Student: The target is a dihydrofolate reductase region from Candidatus Gottesmanbacteria, and its site mixes acidic side chains, hydrophobic patches and exposed backbone. How does a 75-residue minibinder cover the greasy parts without burying polar groups unpaired?

The target sequence is: MINVTLYMAISANGFIAKENDDVEWLSEQSWKSYQGMTRAIRCSVIGRKTYDLMPAEEFLDGCLYIVLTNQKGLKPKHASVVFVSTPQEAIKLAQEKNYSKILVAGGSTINHSFMEQKLIDEVYLDIEPTILGKGIPLFRPENFECKLELLGTKKLNANTIQLHYKVLR

The starting binder is: ESEYALAKRLRRAFREAYVKEHGLDVSRAEDYREVTRAFFDEARKEYAGDPEIARILREVHQFMLGQGFGSSRDQ

Folding the sequences together gives this model.
Amino acid sequence: MINVTLYMAISANGFIAKENDDVEWLSEQSWKSYQGMTRAIRCSVIGRKTYDLMPAEEFLDGCLYIVLTNQKGLKPKHASVVFVSTPQEAIKLAQEKNYSKILVAGGSTINHSFMEQKLIDEVYLDIEPTILGKGIPLFRPENFECKLELLGTKKLNANTIQLHYKVLR
Amino acid sequence: ESEYALAKRLRRAFREAYVKEHGLDVSRAEDYREVTRAFFDEARKEYAGDPEIARILREVHQFMLGQGFGSSRDQ
């Protein structure tokens, strides 16, 4: 059974970015959290628009990048890239390749696609000491409710705390 | 100076010059994305001979794209 882990850094009031995609307000500690999880899990799901913006040299050997898109006939920029059309296909692919975990680390559309299908098992949230009046939400503003069990907390620096939750089903 | 602070400093300096030169408004998402893409495109060329800086900039770019940059355009 594969574990689907969501990681995001968020403002104290729940945004992942400013409306213009600006993430300059994120801490170095959240950058290190992201790197650590990416390297430990080695299997990430990304959206098509994120994929399009990544040059080939940014895809790491030894990692699996699963691009979620309905478009057919795409030629991968790197041997580490595979295209799927649904979150369920991403999970099946990762299982077939013997990964124990999948990282879902944004953006809002990808996070929501996995959450609405009830496919997320664990959540890590880095809570930044910033309040944004407007921003891009962690999930799309749809009608859903999901209960969590706290697994742990970690103070990443003086002002940033990481919350670790299990998703209850 | 940490790796992340270095990357932010290089990016900020580039952005100020690029925005002025091209008459951009970074409060607009399209302009912000253009400046950011332009920075990393130029940085790949400028620091190709410095593997440590090239690695830092690549990893910061990946973080920015994963966290929010680009994904909001699906709306």

Tutor: We can compare each round of mutations with the reference, the best design so far. Every structure and every effect on binding here comes from computation, not experiment.

Student: What does E59D do in the binder's third helix?

Tutor: Predicted binding is unchanged, so the start remains the reference. The shorter acid keeps the packing against target W31, the hydrogen bond to Q35 and the salt bridge with R39.

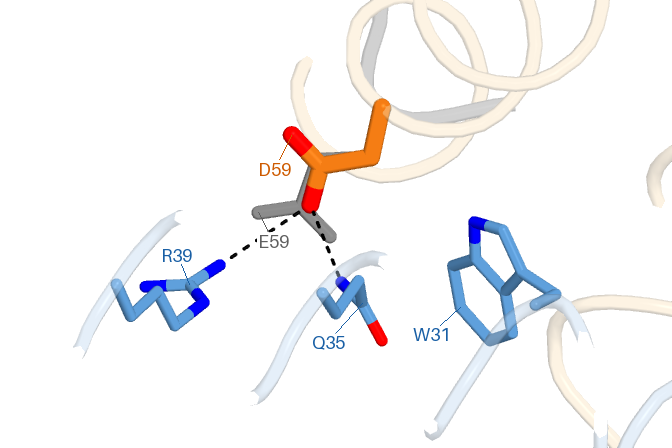
E59D beside target W31, Q35 and R39, with the old side chain gray, the new one orange and target residues blue. These views use one predicted model apiece and draw its polar contacts as dashes; the text counts only contacts that most of the models share.

Student: And K8N and R15Y in helix 1, with R44P in helix 2?

Tutor: That combination is expected to hurt. The binder loses a hydrogen bond and a salt bridge to target E24, along with salt bridges to E57 and E58. Removing positive charges opposite these acids plausibly costs something, and proline may strain the helix, but the effects aren't separated.

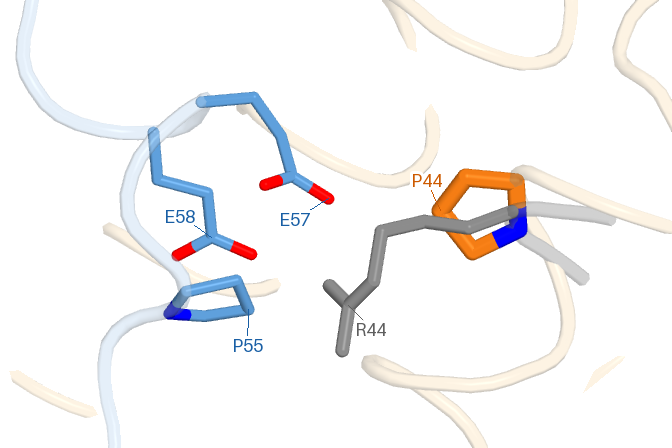
R44P with target P55, E57 and E58.

Student: What about D74S in the binder's tail?

Tutor: The calculation is indifferent. Aspartate rests against target T109, while serine finds no lasting partner, so that contact seems to matter little.

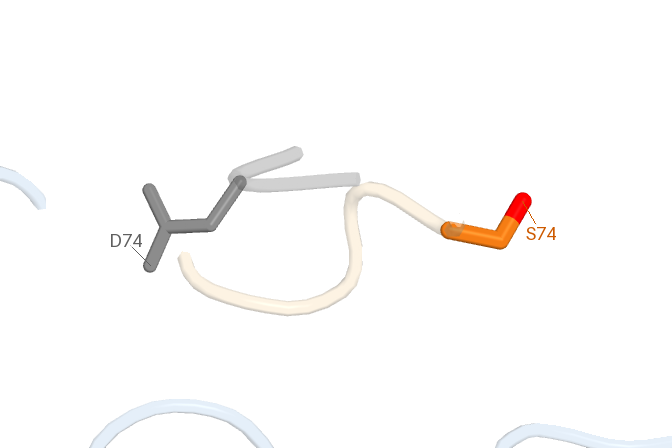
D74S, with the old binder laid onto the new pose and no target residue near enough to draw.

Student: Suppose helix 3 takes E59M and L65V, and the tail Q75R?

Tutor: The modelled interface is no better or worse. Methionine stays against target W31 but gives up the polar links to Q35 and R39. Valine keeps target L53 and trades M54 for T50. Arginine approaches target R140, while another like-charge pairing, binder R55 with target R39, disappears. Gains and losses may cancel.

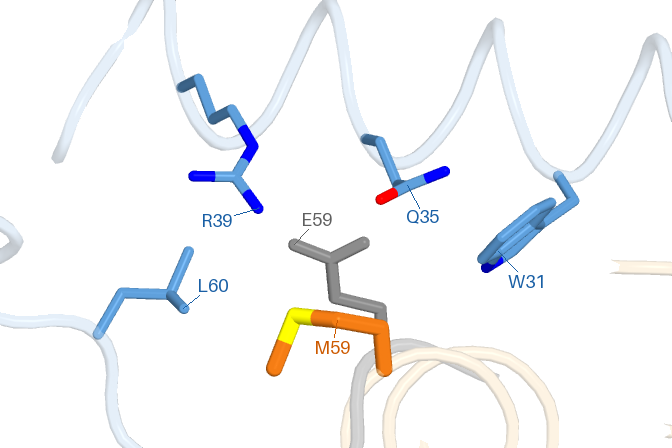
E59M with target W31, Q35, R39 and L60.

Student: How do H61W and G66A in helix 3 fare, with Q67N just beyond it?

Tutor: The modelled interface improves, and this becomes the reference. Histidine's hydrogen bond to target E58 gives way to one from tryptophan to the L53 backbone. Alanine meets target Y34, where glycine only grazed the A105 loop, and generally suits a helix better. Asparagine keeps glutamine's bonds to the target backbone at A9 and I16 with a shorter, less flexible arm. Any of the three could be responsible.

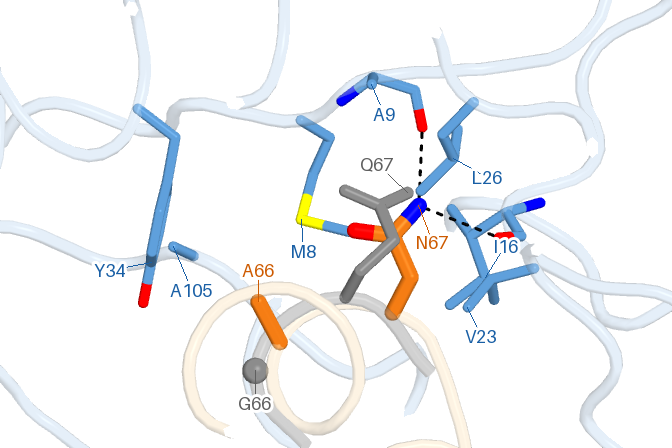
Q67N and G66A among target A9, I16, L26, Y34 and A105.

Student: What happens with R37Y in helix 2?

Tutor: It gives a better predicted binder and is carried into the reference. Both side chains lie against target L53, and an aromatic ring may suit that leucine better than a flexible, charged chain does. Contacts also shift elsewhere, with binder Y32 gaining target D21 and binder N67 losing its bond to target I16, so the cause needn't be local.

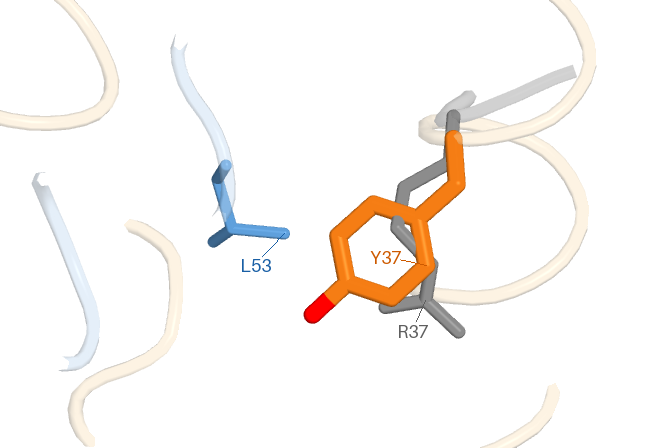
R37Y beside target L53.

Student: And W61H and N67Q, together with Q75R?

Tutor: Predicted binding is reduced, and the reference stands. Histidine bonds to target E58 instead of the L53 backbone, glutamine still bonds to A9, and the tail leaves I136. Binder A66 is still present, which suggests that the earlier gain involves more than alanine.

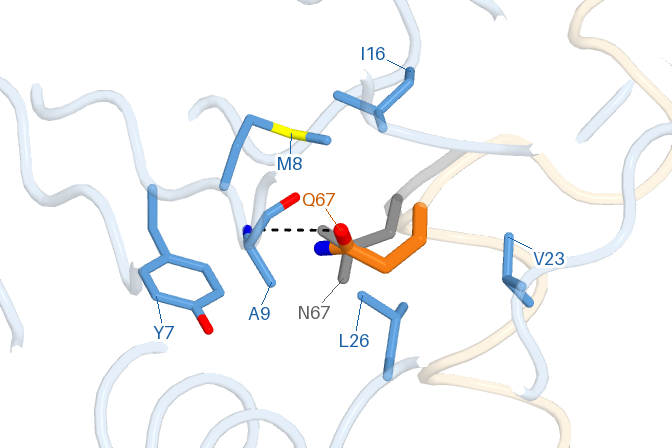
N67Q with target A9, I16, V23 and L26.

Student: What about N67D, F69L and R73E, all in the loop after helix 3?

Tutor: They are strongly disfavored by the calculation. Leucine loses phenylalanine's contact with target V23, though glutamate gains a salt bridge to K49. Aspartate keeps asparagine's contacts with target A9 and L26, but burying a charge beside that leucine could be costly. With three mutations together, that remains an inference.

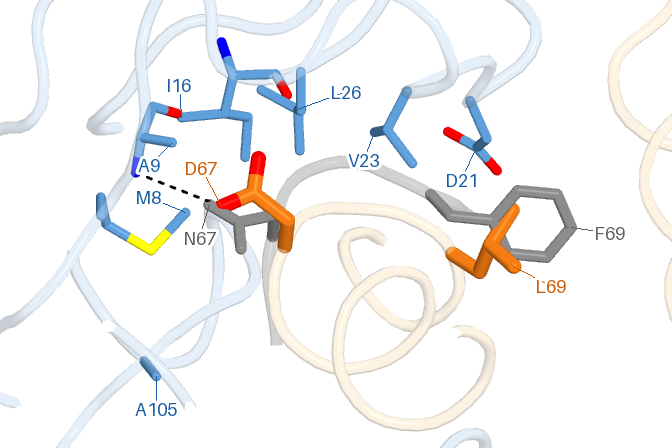
N67D and F69L with target A9, D21, V23 and L26.

Student: How about A29S in helix 2, V60H in helix 3, and Q75E?

Tutor: The modelled interface deteriorates. Serine still touches target N20, but histidine only brushes W31, where valine packed, and glutamate leaves I136. Poorer hydrophobic cover of the target's tryptophan is one possible reason.

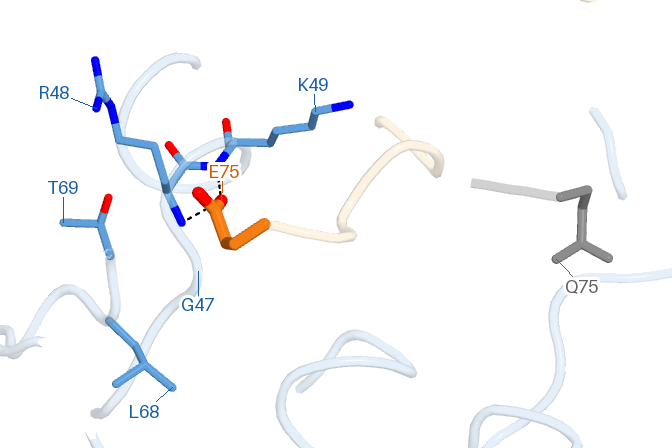
Q75E near target G47, R48 and K49, with the old binder laid onto the new pose.

Student: What comes of Y4Q in helix 1, with A29I and E59W?

Tutor: A far poorer predicted binder. Glutamine loses tyrosine's packing against target W31, while isoleucine stays on N20. The new tryptophan spreads across target W31, Y34, Q35, T38, R39 and L60, yet binder Y32 loses contact with target D21 and its hydrogen bond to E24. Added bulk may disturb the wider fit, or the missing ring may matter.

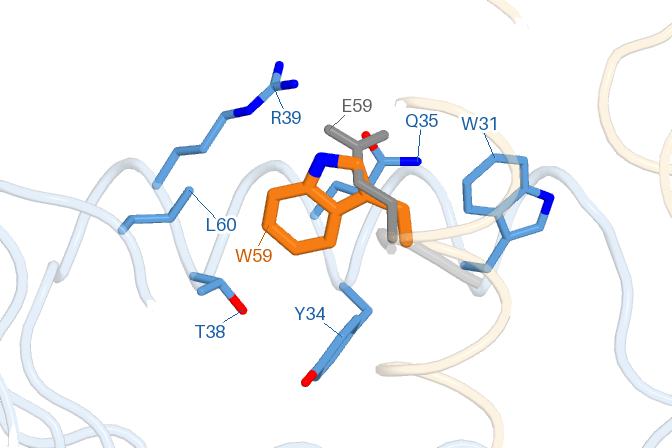
E59W among target W31, Y34, Q35, T38, R39 and L60.

Student: And K8E, V60I and L65I?

Tutor: Predicted binding stays level, so they aren't kept. Glutamate loses lysine's bond to the target's E24 backbone. Both isoleucines preserve hydrophobic packing, binder I60 against target W31 and binder I65 against target T50, L53 and now M54.

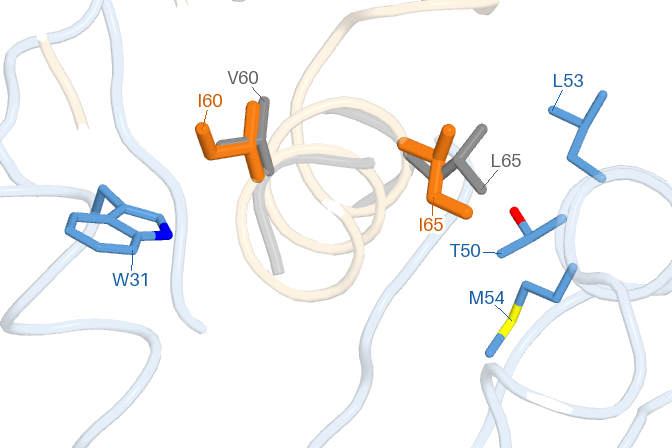
L65I and V60I with target W31, T50, L53 and M54.

Student: What does Q75R do alone?

Tutor: It is expected neither to help nor to hurt. Glutamine's packing against target I136 dwindles to a glancing touch. That points to the reversions at binder positions 61 and 67 as the likelier cause of the loss in the round that combines them with Q75R.

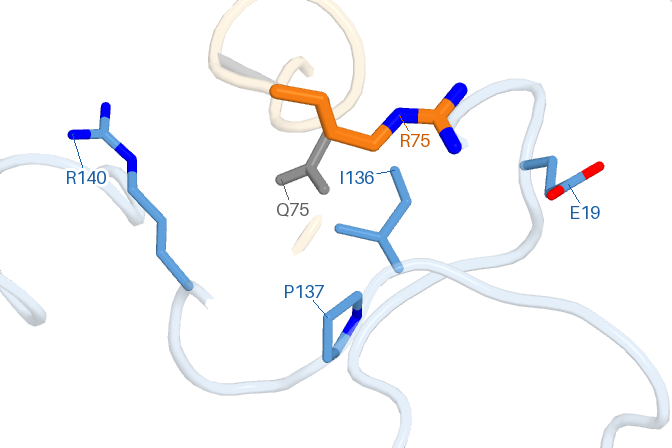
Q75R with target E19, I136, P137 and R140.

Student: And Y4W?

Tutor: The modelled interface holds steady. Like tyrosine, tryptophan bonds to the target's L26 backbone and lies along S27, E28 and W31, so either ring seems to serve.

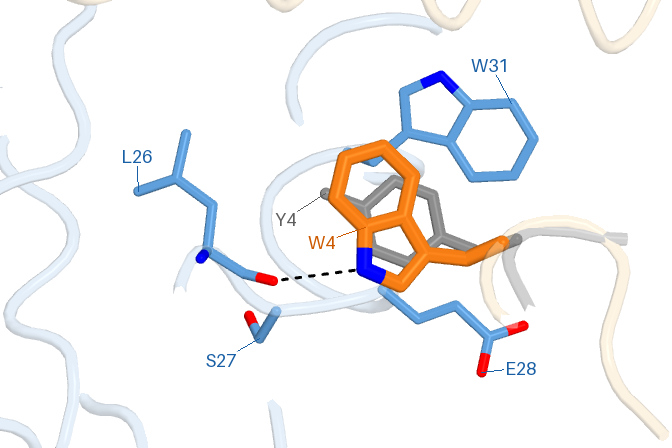
Y4W alongside target L26, S27, E28 and W31.

Student: What about K8S?

Tutor: Predicted binding is essentially unchanged. The bond to the target's E24 backbone goes and appears dispensable, as with K8E. R15Y or R44P therefore looks more suspect than K8N in their shared round.

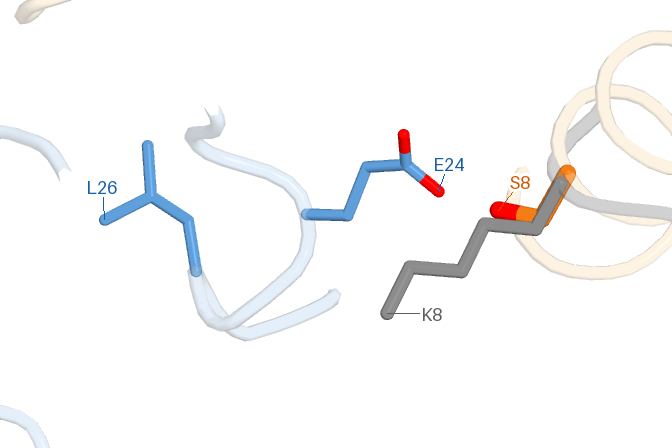
K8S near target E24 and L26.

Student: How does E3D in helix 1 fare with R58L and F63L in helix 3?

Tutor: Predicted binding is sharply reduced, and the binder shifts its pose. Aspartate still touches target W31, and binder L58 touches target E57 and E58. Binder L63 keeps target L26, W31 and Y34 but loses phenylalanine's reach to Y7 and S30. An underfilled pocket is plausible, as is the loss of a positive charge beside acids.

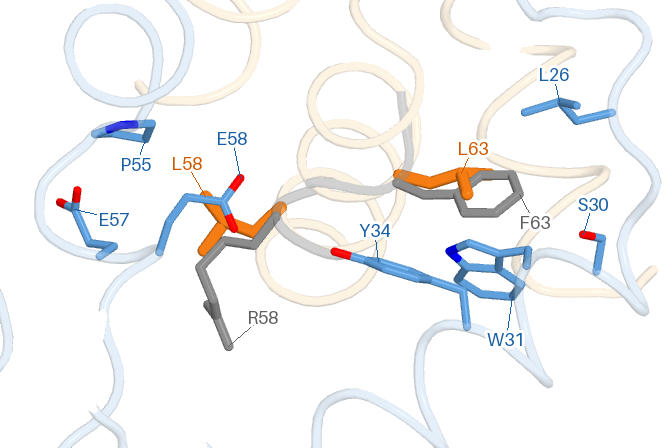
F63L and R58L with target L26, S30, W31, Y34, E57 and E58.

Student: And N67Y?

Tutor: It is disfavored by the calculation. Tyrosine keeps the bond to target A9 and adds packing against M8, A9, I16 and V23, but binder V26 and Y32 lose contacts with target N20, D21 and E24. The larger ring may fit only at the expense of that loop.

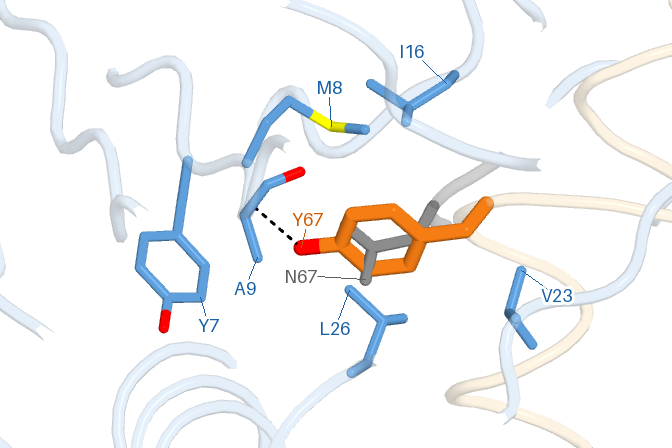
N67Y among target M8, A9, I16, V23 and L26.

Student: Which design comes out best overall?

Tutor: The one carrying R37Y, H61W, G66A and Q67N. It is a far better predicted binder than the start, with a confidently modelled interface.

Its sequence is: ESEYALAKRLRRAFREAYVKEHGLDVSRAEDYREVTYAFFDEARKEYAGDPEIARILREVWQFMLANGFGSSRDQ

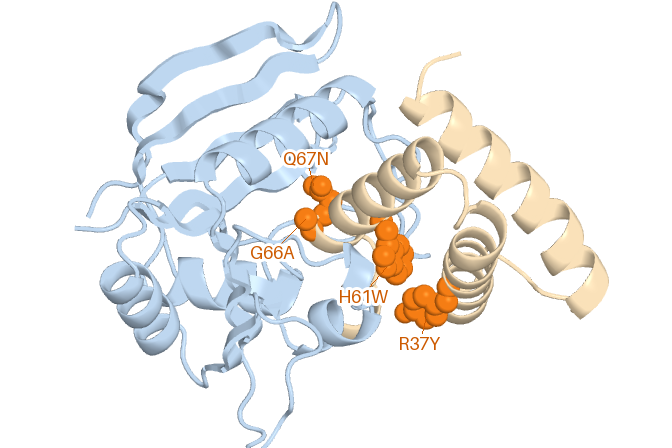
The final complex, with the target pale blue, the binder pale orange and side chains that differ from the start as orange spheres.

Student: So what does this target want from a binder?

Tutor: The predictions favor a compact, neutral amide at binder position 67, bonding to the target's A9 backbone. They favor tyrosine at 37 and tryptophan at 61 around target L53, and alanine at 66 against target Y34, though only tyrosine's benefit is isolated. Around target W31, the better models have phenylalanine at binder position 63, valine or isoleucine at 60, and an aromatic ring at 4. They also keep binder arginines 11, 12, 15, 33 and 44 facing the target's acids, while binder positions 8 and 75 tolerate some change.

The calculation disfavors a bulky ring at binder position 67. Less certainly, since the evidence comes from combined mutations, it argues against an acid there, a smaller side chain at 63, histidine at 60, tryptophan at 59 and proline at 44. Extra local contacts alone are no guarantee of better predicted binding.